Interviewer: What is the target, and what are the two starting sequences?
The target's sequence: MGASKIVNEQEVVGWFAEGKTYAWMSEEYLTKYNIETVPSLWGNFRRRRGLARRITRDDNLIPWFVQPQHRWAYPVAMLRSEARARSGMGNSENTDERLASWKQTLQAANAVVHYDPDTADGFYYVPRLPSDTDIIRQPRLKTTRRKAAD
The starting binder's sequence: QKKLSKDDKLTEEEYQELNEGMNQYMDEELIKMMFEDEMEEIEDDPDADDEEEEELKKEFKAKMKKKKKQ

Here is the predicted structure of the unmutated complex.
């Protein structure tokens, strides 16, 4: 059982609620407790306790399986930053300024973000349809788990 | 600063300009954020392998070394 290294389980639950990264938790454990940890400790804790993933998989904003060749797209960076803003975790002032500009342009263009994995670029800005209630085009088939899990 | 047509149709040029104009260079801060988030997804996935992790690290190093033009 890997829980022997966890000093205070409620503290860790709080960190997940605050949206801290595994890297942050490992650094905090080294600084605060002088305990070296590996990322799998935190992943195992999260799964064992049934805790939500950090905002990197916000199904309302990033509902797609993003292919490796598309992962560095600017729209993904902006959507991850928006998820941080909505969750209360926050962004730097610079990132917030870029995000605000990006959102303002998207709204003025009456467009949303669309992902098509079968294209070279993957991500596109497309005209808003009446069914688009937020800043992305929701996929017709939502995936709640990785394809390889089947 | 170009604005999309309100009739729900865009020319190909308008689409291209929107996609190119909105997609700024990723600065170092955004690259680090993207790397941390993607790395955590791999680290949290019990089915991910070492090659997936190493490829992401390689991509990150390449982006930080050459930096997007600013």
């Amino acid at each position: 059982m890997g829980a022997s290294k966890i000093v205070n389980e409620q503290e860790v639950v709080g960190w997940f609620a605050e949206g801290k990264t595994y890297a942050w938790m490992s650094e905090e454990y080294l600084t605060k407790y002088n305990i070296e940890t590996v990322p799998s400790l935190w992943g195992n804790f999260r799964r064992r306790r049934g805790l939500a993933r950090r905002i990197t998989r916000d199904d309302n904003l990033i509902p797609w399986f993003v292919q490796p060749q598309h992962r560095w797209a600017y729209p993904v960076a902006m959507l991850r930053s928006e998820a941080r803003a909505r969750s209360g975790m926050g962004n730097s002032e610079n990132t917030d300024e870029r995000l605000a500009s990006w959102k303002q342009t998207l709204q003025a263009a009456n467009a949303v973000v669309h992902y098509d994995p079968d294209t070279a670029d993957g991500f596109y800005y497309v005209p808003r349809l009446p069914s688009d209630t937020d800043i992305i085009r929701q996929p017709r088939l939502k995936t709640t788990r990785r394809k390889a899990a089947d | 600063q170009k604005k999309l047509s309100k009739d729900d149709k865009l020319t190909e040029e308008e689409y291209q300009e929107l996609n190119e104009g909105m997609n700024q260079y990723m600065d170092e801060e955004l690259i680090k954020m993207m790397f941390e988030d993607e790395m955590e997804e791999i680290e949290d996935d019990p089915d991910a392998d070492d090659e997936e992790e190493e490829e992401l690290k390689k991509e990150f190093k390449a982006k930080m070394k050459k930096k997007k033009k600013q």

Designer: The target is an immunity repressor from Nocardioidaceae, and the sequence may be just one domain of it. The binder is a 70-residue minibinder. Nothing described here has been made or tested in a laboratory: the structures are computed, and every effect on binding is a prediction.

Interviewer: What does the site look like?

Designer: It mixes greasy and charged ground. W72, Y74, A77 and Y125 offer surfaces to pack on, while R46, R47, R54, R80, R84 and R98 supply positive charge. In the starting model, the binder's helix 1 lies against Y125, helix 2 runs across both kinds of surface, and helix 3 covers W72. The binder's many acidic residues form salt bridges with the target's arginines.

Interviewer: Start with helix 3. What does F to P at position 60 do?

Designer: This mutant is predicted to be strongly harmful, so the parent stays as it is. F60 packs on the target's W72. With P60, the model no longer gives a placement that can be trusted, so its contacts can't be read. A likely reason is that proline disrupts helices, and this one also loses an aromatic ring.

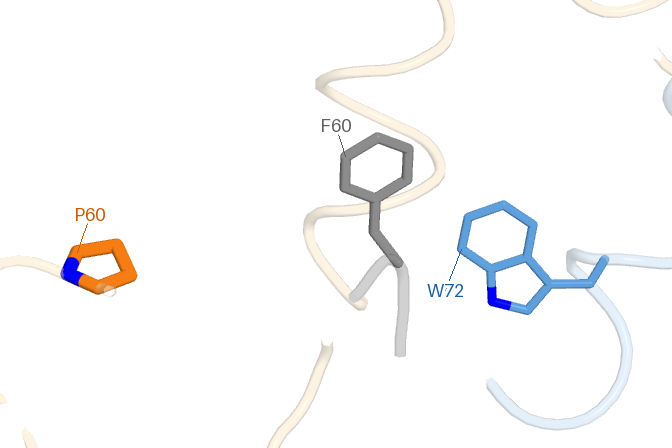
F to P at position 60, with the old side chain in gray, the new one in orange and the target's W72 in blue. Here and below, any dashes link polar atoms that lie close in one sampled model; the discussion ignores those that don't recur across predictions.

Interviewer: Next, two changes together: Y to W at position 15 in helix 1, and F to Y at position 35 in helix 2.

Designer: The pair is predicted to be helpful and becomes the new parent. Y15 packs on the target's P127 alone, whereas W15 reaches A111, Y125, V126 and P127. Position 35 stays at the edge of W72 either way. The larger aromatic surface of W15 may matter, but the changes aren't separated, so neither earns the credit alone.

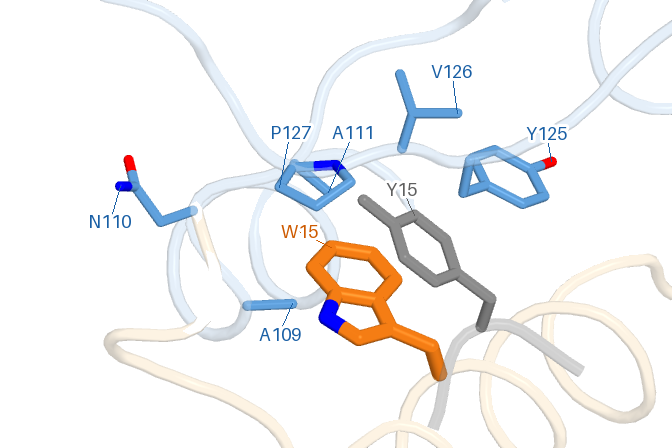
Y to W at position 15, beside the target's A109, N110, A111, Y125, V126 and P127.

Interviewer: Now E to K at position 36, in helix 2.

Designer: Predicted harmful; the parent is kept. E36 packs on the target's T21, and K36 finds no steady partner. Elsewhere, N23 loses its packing on Y74 and Y125, though M22 gains a backbone hydrogen bond to Y125. Putting positive charge on a binder that faces so many arginines probably doesn't help.

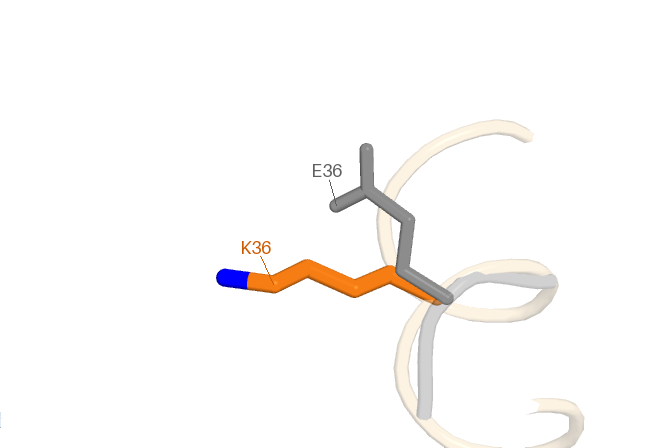
E to K at position 36, with the old binder laid onto the new pose and no target residue close enough to be drawn.

Interviewer: What about E to D at position 40, also in helix 2?

Designer: That mutant is predicted to be harmless, with no real gain, so it isn't carried forward. E40 packs on the target's Y22 and forms a salt bridge with R54. D40 keeps both and adds contact with T21 and a side-chain hydrogen bond to the backbone of Y22. The shared negative charge plausibly explains the tolerance.

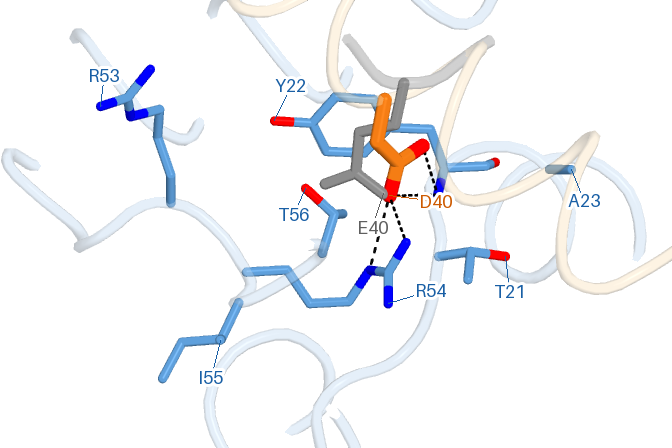
E to D at position 40, near the target's T21, Y22, A23, R53, R54, I55 and T56.

Interviewer: Two residues back in the same helix, E to M at position 38?

Designer: It is predicted to be helpful, and M38 joins the parent. E38 packs on the target's R71 and forms a salt bridge with R80. M38 gives up that salt bridge, keeps R71 and adds W72. This is a single change, so the benefit belongs to it. Greasy contact with W72 seems to be worth more here than one more acidic partner for R80.

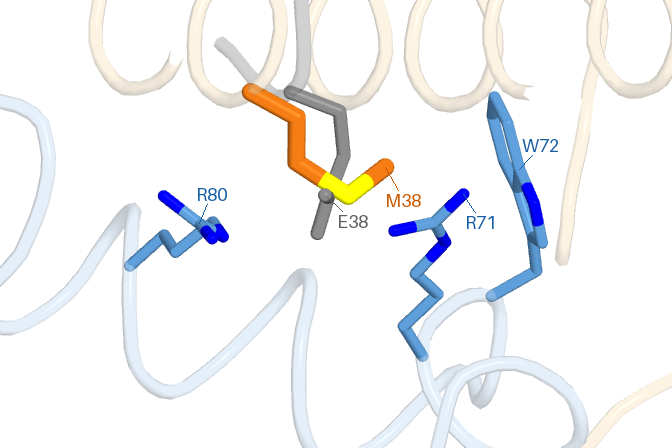
E to M at position 38, beside the target's R71, W72 and R80.

Interviewer: And L to F at position 18, in helix 1?

Designer: Harmless, by the prediction, and the parent doesn't change. L18 packs on the target's Y125; F18 touches T105 and A109 as well. Around it, M22 trades P75 and Y124 for T105, and N23 loses a hydrogen bond to the backbone of Y74. The gains and losses may roughly cancel.

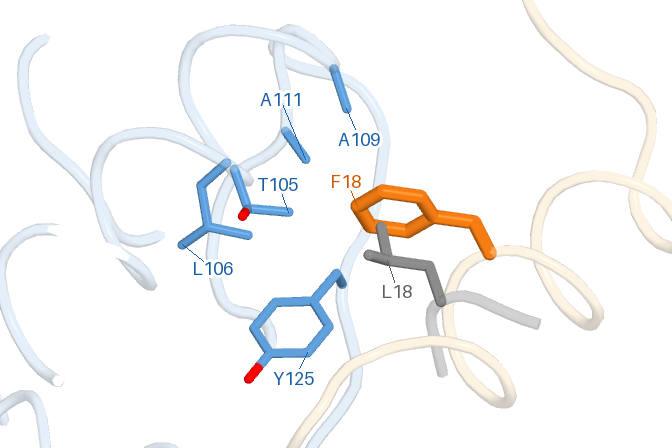
L to F at position 18, near the target's T105, L106, A109, A111 and Y125.

Interviewer: Three changes in helix 2 now: E to S at position 29, M to Y at position 38, and E to K at position 43.

Designer: Together they are predicted to be harmful, so none is kept. E29 loses its hydrogen bonds to the target's S92, N94 and T95 when it becomes S29. Y38 still packs on R71 and W72, and adds R80. K43 loses its packing on Y22, P39 and S40, along with the salt bridge to R47. The loss of two acidic side chains may be to blame, but the trio can't be untangled.

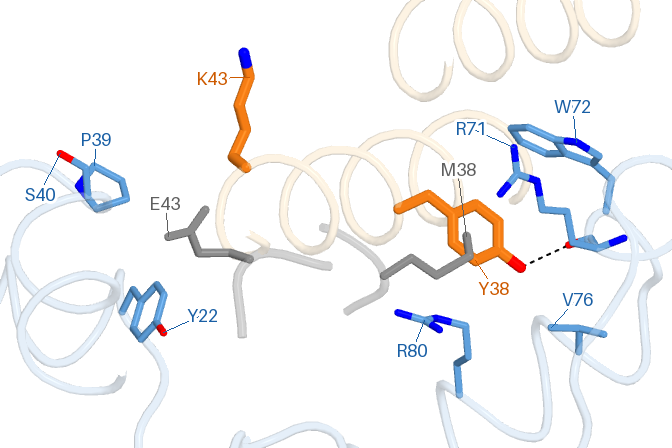
M to Y at position 38 and E to K at position 43, with the target's Y22, P39, S40, R71, W72, V76 and R80.

Interviewer: Then Y to L at position 25, in a loop, with E to Q at position 55, in helix 3.

Designer: This mutant is predicted to be harmless, and the parent stands. L25 still packs on the target's Y74 and still makes the hydrogen bond to R98. That bond comes from the binder's backbone, so it doesn't depend on the side chain. Position 55 sits at the fringe of R71 before and after.

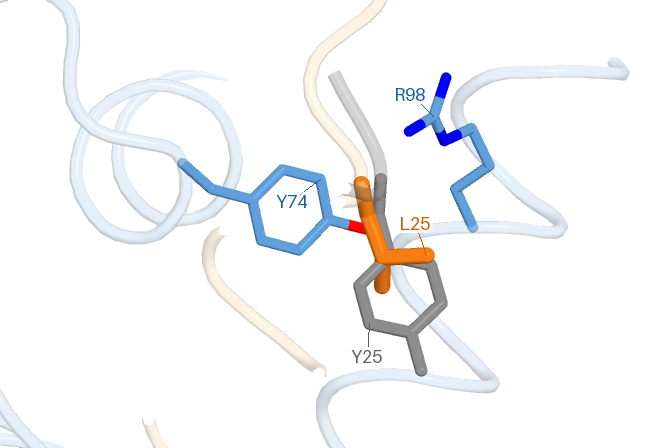
Y to L at position 25, beside the target's Y74 and R98.

Interviewer: E to D at position 52, in helix 3?

Designer: Predicted harmless, and not carried forward. Neither side chain has a steady contact with the target, and the negative charge is unchanged, so little difference is expected.

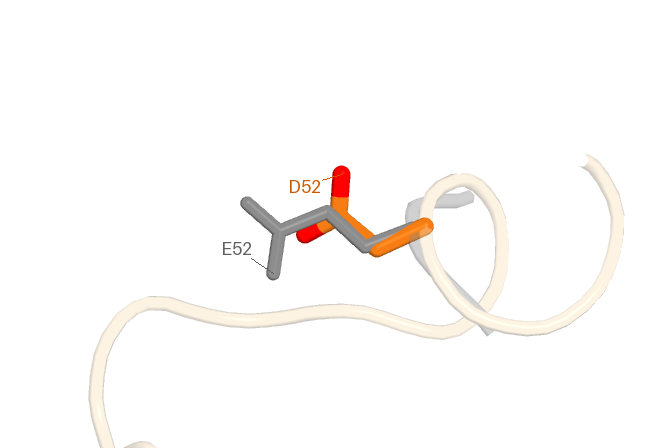
E to D at position 52, with no target residue close enough to be drawn.

Interviewer: How does K to R at position 3, in the loop near the start of the chain, fare?

Designer: It too is predicted to be harmless, leaving the parent in place. K3 and R3 both lack a steady target contact, and both are positively charged. M39 loses its packing on the target's P39, with no visible effect on the outcome.

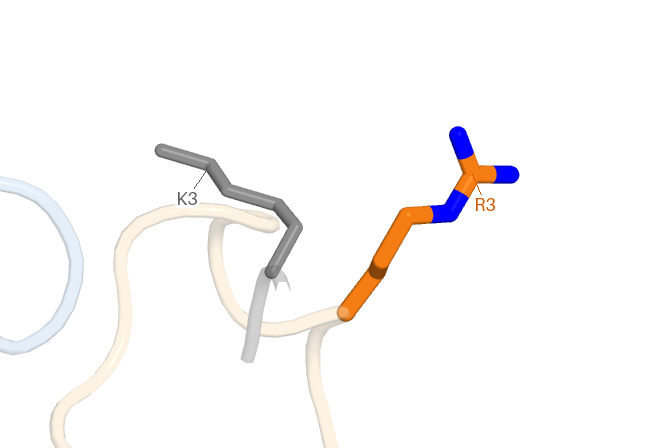
K to R at position 3, with the old binder laid onto the new pose and no target residue close enough to be drawn.

Interviewer: Back to helix 1, with W to F at position 15.

Designer: The swap is predicted to be harmless, and the parent keeps W15. F15 packs on the same four target residues: A111, Y125, V126 and P127. Either aromatic ring appears to suit this patch.

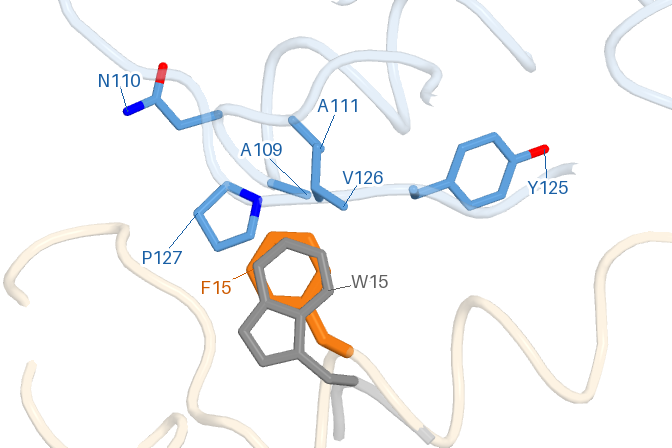
W to F at position 15, near the target's A109, N110, A111, Y125, V126 and P127.

Interviewer: Three loop changes at once: Q to T at position 1, D to F at position 7, and D to W at position 27.

Designer: The trio is predicted to be harmful and is dropped. D27 has a salt bridge with the target's R98; W27 only packs on it. Position 1 has no steady contact either way, and D7 merely grazes A108 before F7 loses even that. Y25 also lets go of Y74. The missing charge pair at R98 is a plausible cause, not an isolated one.

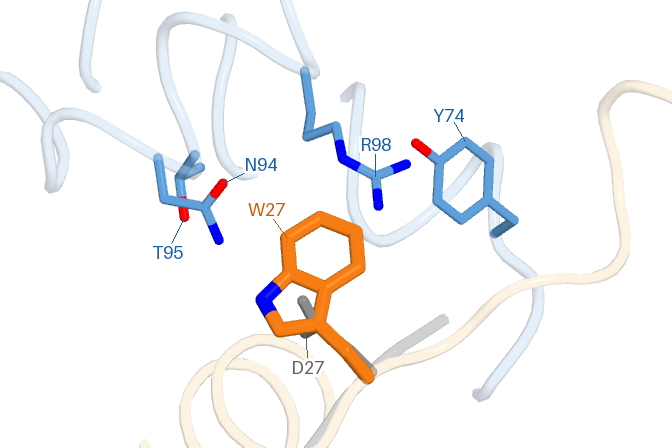
D to W at position 27, with the target's Y74, N94, T95 and R98.

Interviewer: Another set of three: M to L at position 34 in helix 2, with K to Q at position 63 and K to R at position 68, both in helix 3.

Designer: This mutant is predicted to be helpful, and all three changes enter the parent. L34 keeps M34's packing on the target's W72, V76 and A77 but drops R80. Q63 packs on W72 as K63 does, and position 68 has no steady contact in either form. Those contacts don't clearly explain the gain, and no single change can claim it.

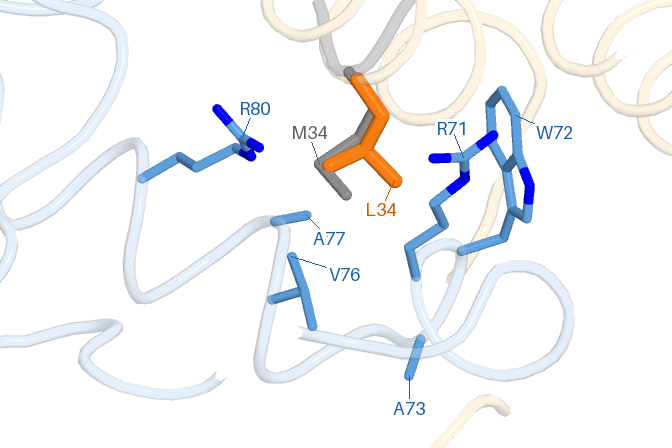
M to L at position 34, beside the target's R71, W72, A73, V76, A77 and R80.

Interviewer: What follows from D to T at position 27, E to R at position 40, and E to V at position 55?

Designer: A strongly harmful effect is predicted, and the parent is retained. T27 loses the salt bridge with the target's R98. E40's salt bridge with R54 and its contacts with T21 and Y22 disappear, and R40 ends up near R84, a like charge. Position 55 has no steady contact before or after. The whole binder shifts in the model, so blame can't be assigned cleanly, though lost charge pairing probably contributes.

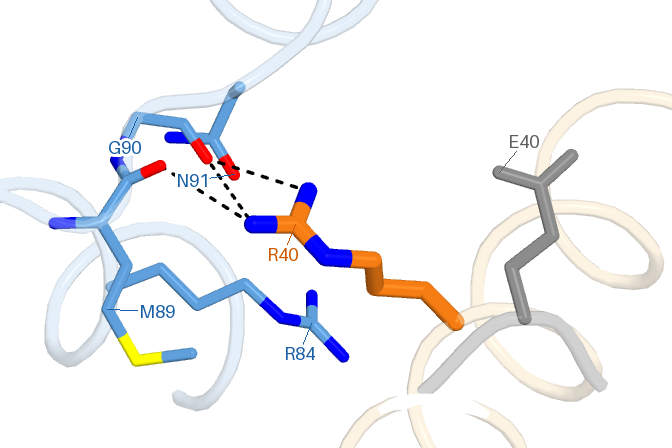
E to R at position 40, with the old binder laid onto the new pose and the target's R84, M89, G90 and N91 drawn.

Interviewer: E to Q at position 29 and E to W at position 41, both in helix 2?

Designer: Predicted harmful, so the parent remains. Q29 swaps a hydrogen bond to the target's N94 for one to S92. W41 packs on I55, T56 and R57, but loses E41's hydrogen bond to T56 and salt bridge with R80. More packing may not repay the lost charge pair, though the two changes come together.

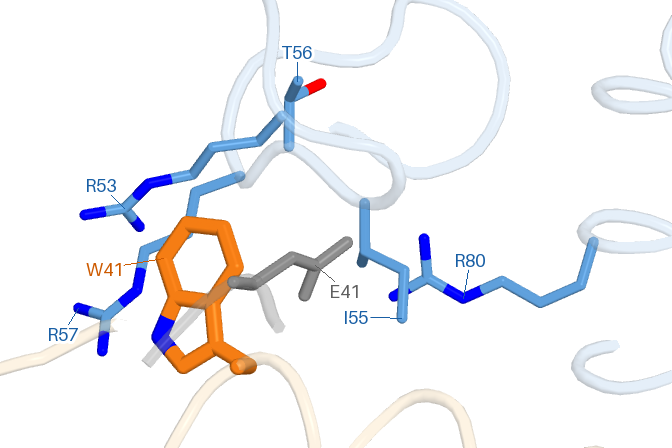
E to W at position 41, near the target's R53, I55, T56, R57 and R80.

Interviewer: Now N to W at position 19 in helix 1, along with D to N at position 44 near the end of helix 2.

Designer: The pair is predicted to be harmful and isn't adopted. N19's side chain hydrogen-bonds to the backbone of the target's Y125; W19 only packs there. N44 loses D44's hydrogen bond to Y22 and its salt bridges with R46 and R47, while the backbone hydrogen bond to R53 survives. Asparagine has no charge to offer those arginines, a likely part of the problem.

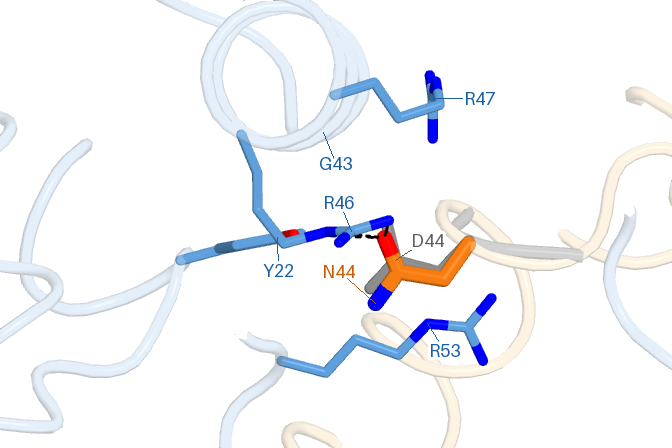
D to N at position 44, beside the target's Y22, G43, R46, R47 and R53.

Interviewer: Three more: L to I at position 18, L to E at position 34, and E to R at position 36.

Designer: They are predicted to be strongly harmful as a set, and the parent holds. I18 leaves the target's Y125 for A109. E34 gains a salt bridge with R80 but loses V76. R36 gives up T21 and A23 and sits near R84, where like charges should repel. Which change does most of the damage is unknown.

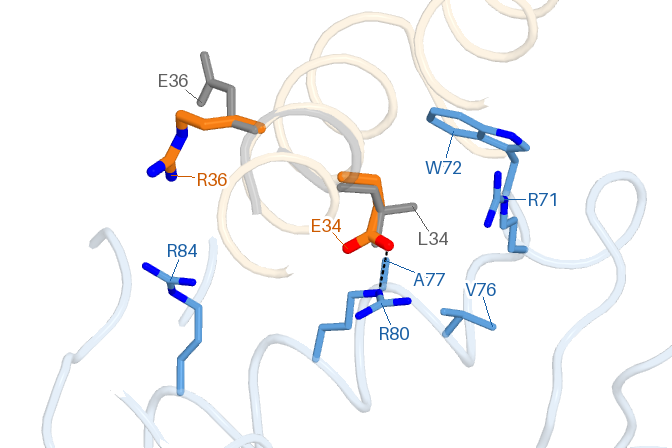
L to E at position 34 and E to R at position 36, with the old binder laid onto the new pose and the target's R71, W72, V76, A77, R80 and R84 drawn.

Interviewer: K to L at position 2 and D to N at position 47, both in loops?

Designer: The prediction is harmless, with no change of parent. Position 2 has no steady contact in either form. At position 47, a backbone hydrogen bond moves from the target's R146 to K147, where N47 also packs. A backbone bond can outlast a side-chain swap, which may be why little is lost.

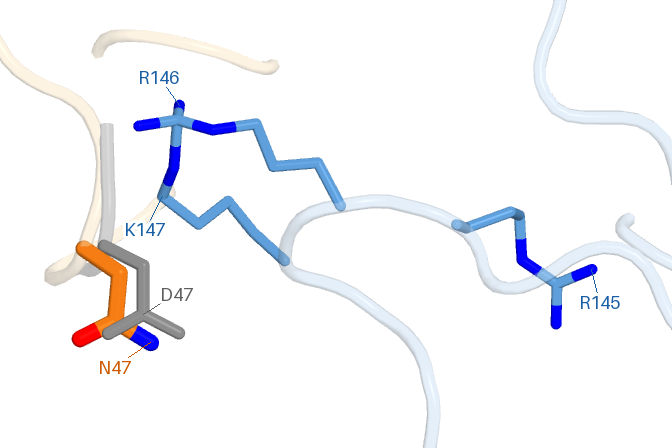
D to N at position 47, near the target's R145, R146 and K147.

Interviewer: And E to G at position 41 with D to Q at position 47?

Designer: This mutant is predicted to be harmful, and the parent is unchanged. G41 has no side chain to replace E41's hydrogen bond to the target's T56 or its salt bridge with R80. Q47 loses the backbone bond to R146 and only grazes A148. The loss at position 41 is a reasonable suspect, but the pair isn't separated.

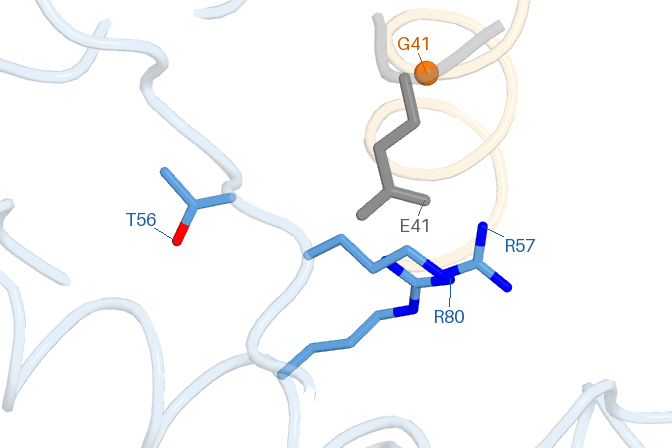
E to G at position 41, with the target's T56, R57 and R80.

Interviewer: Which design stands at the end?

Designer: The parent with W15, L34, Y35, M38, Q63 and R68. It is predicted to be far better than the starting design, with a confidently modelled interface.
The final binder's sequence: QKKLSKDDKLTEEEWQELNEGMNQYMDEELIKMLYEDMMEEIEDDPDADDEEEEELKKEFKAQMKKKRKQ

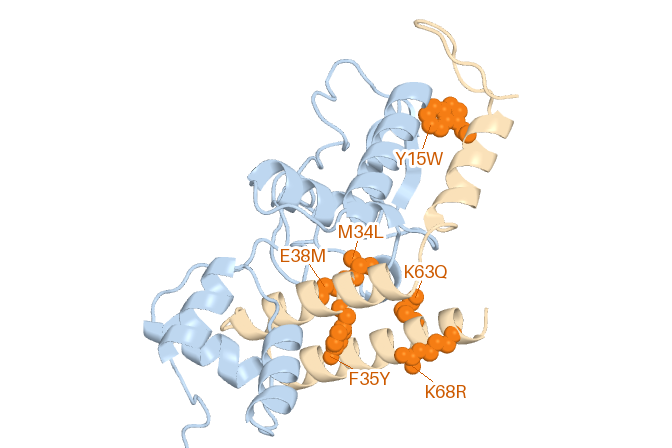
The whole final complex, with the target in pale blue, the binder in pale orange and the side chains that differ from the start as orange spheres.

Interviewer: So what does this target want from a binder?

Designer: The predictions favor greasy side chains over the target's W72 and its neighbors. M38 beats glutamate there in a clean comparison, L34 belongs to a helpful set, and F60 shouldn't become proline. On helix 1, an aromatic at position 15 suits the patch around Y125 and P127, with W and F about equal. Position 18 accepts L or F.

Around that core, the predictions favor acidic side chains facing the arginines. Keep E36, since lysine alone is harmful there. Position 40 takes E or D, while arginine appears only in a strongly harmful set. D27, E41, E43 and D44 are also best kept: each replacement tried falls in a harmful combination, so the case is suggestive, not proven. The same caution covers N19 and E29, which offer hydrogen bonds.

Avoid adding positive charge to helix 2, or trading its charge pairs for bulk. There is more freedom at positions 3 and 52, where like-charged swaps are predicted to be harmless, and at position 25, where L does as well as Y.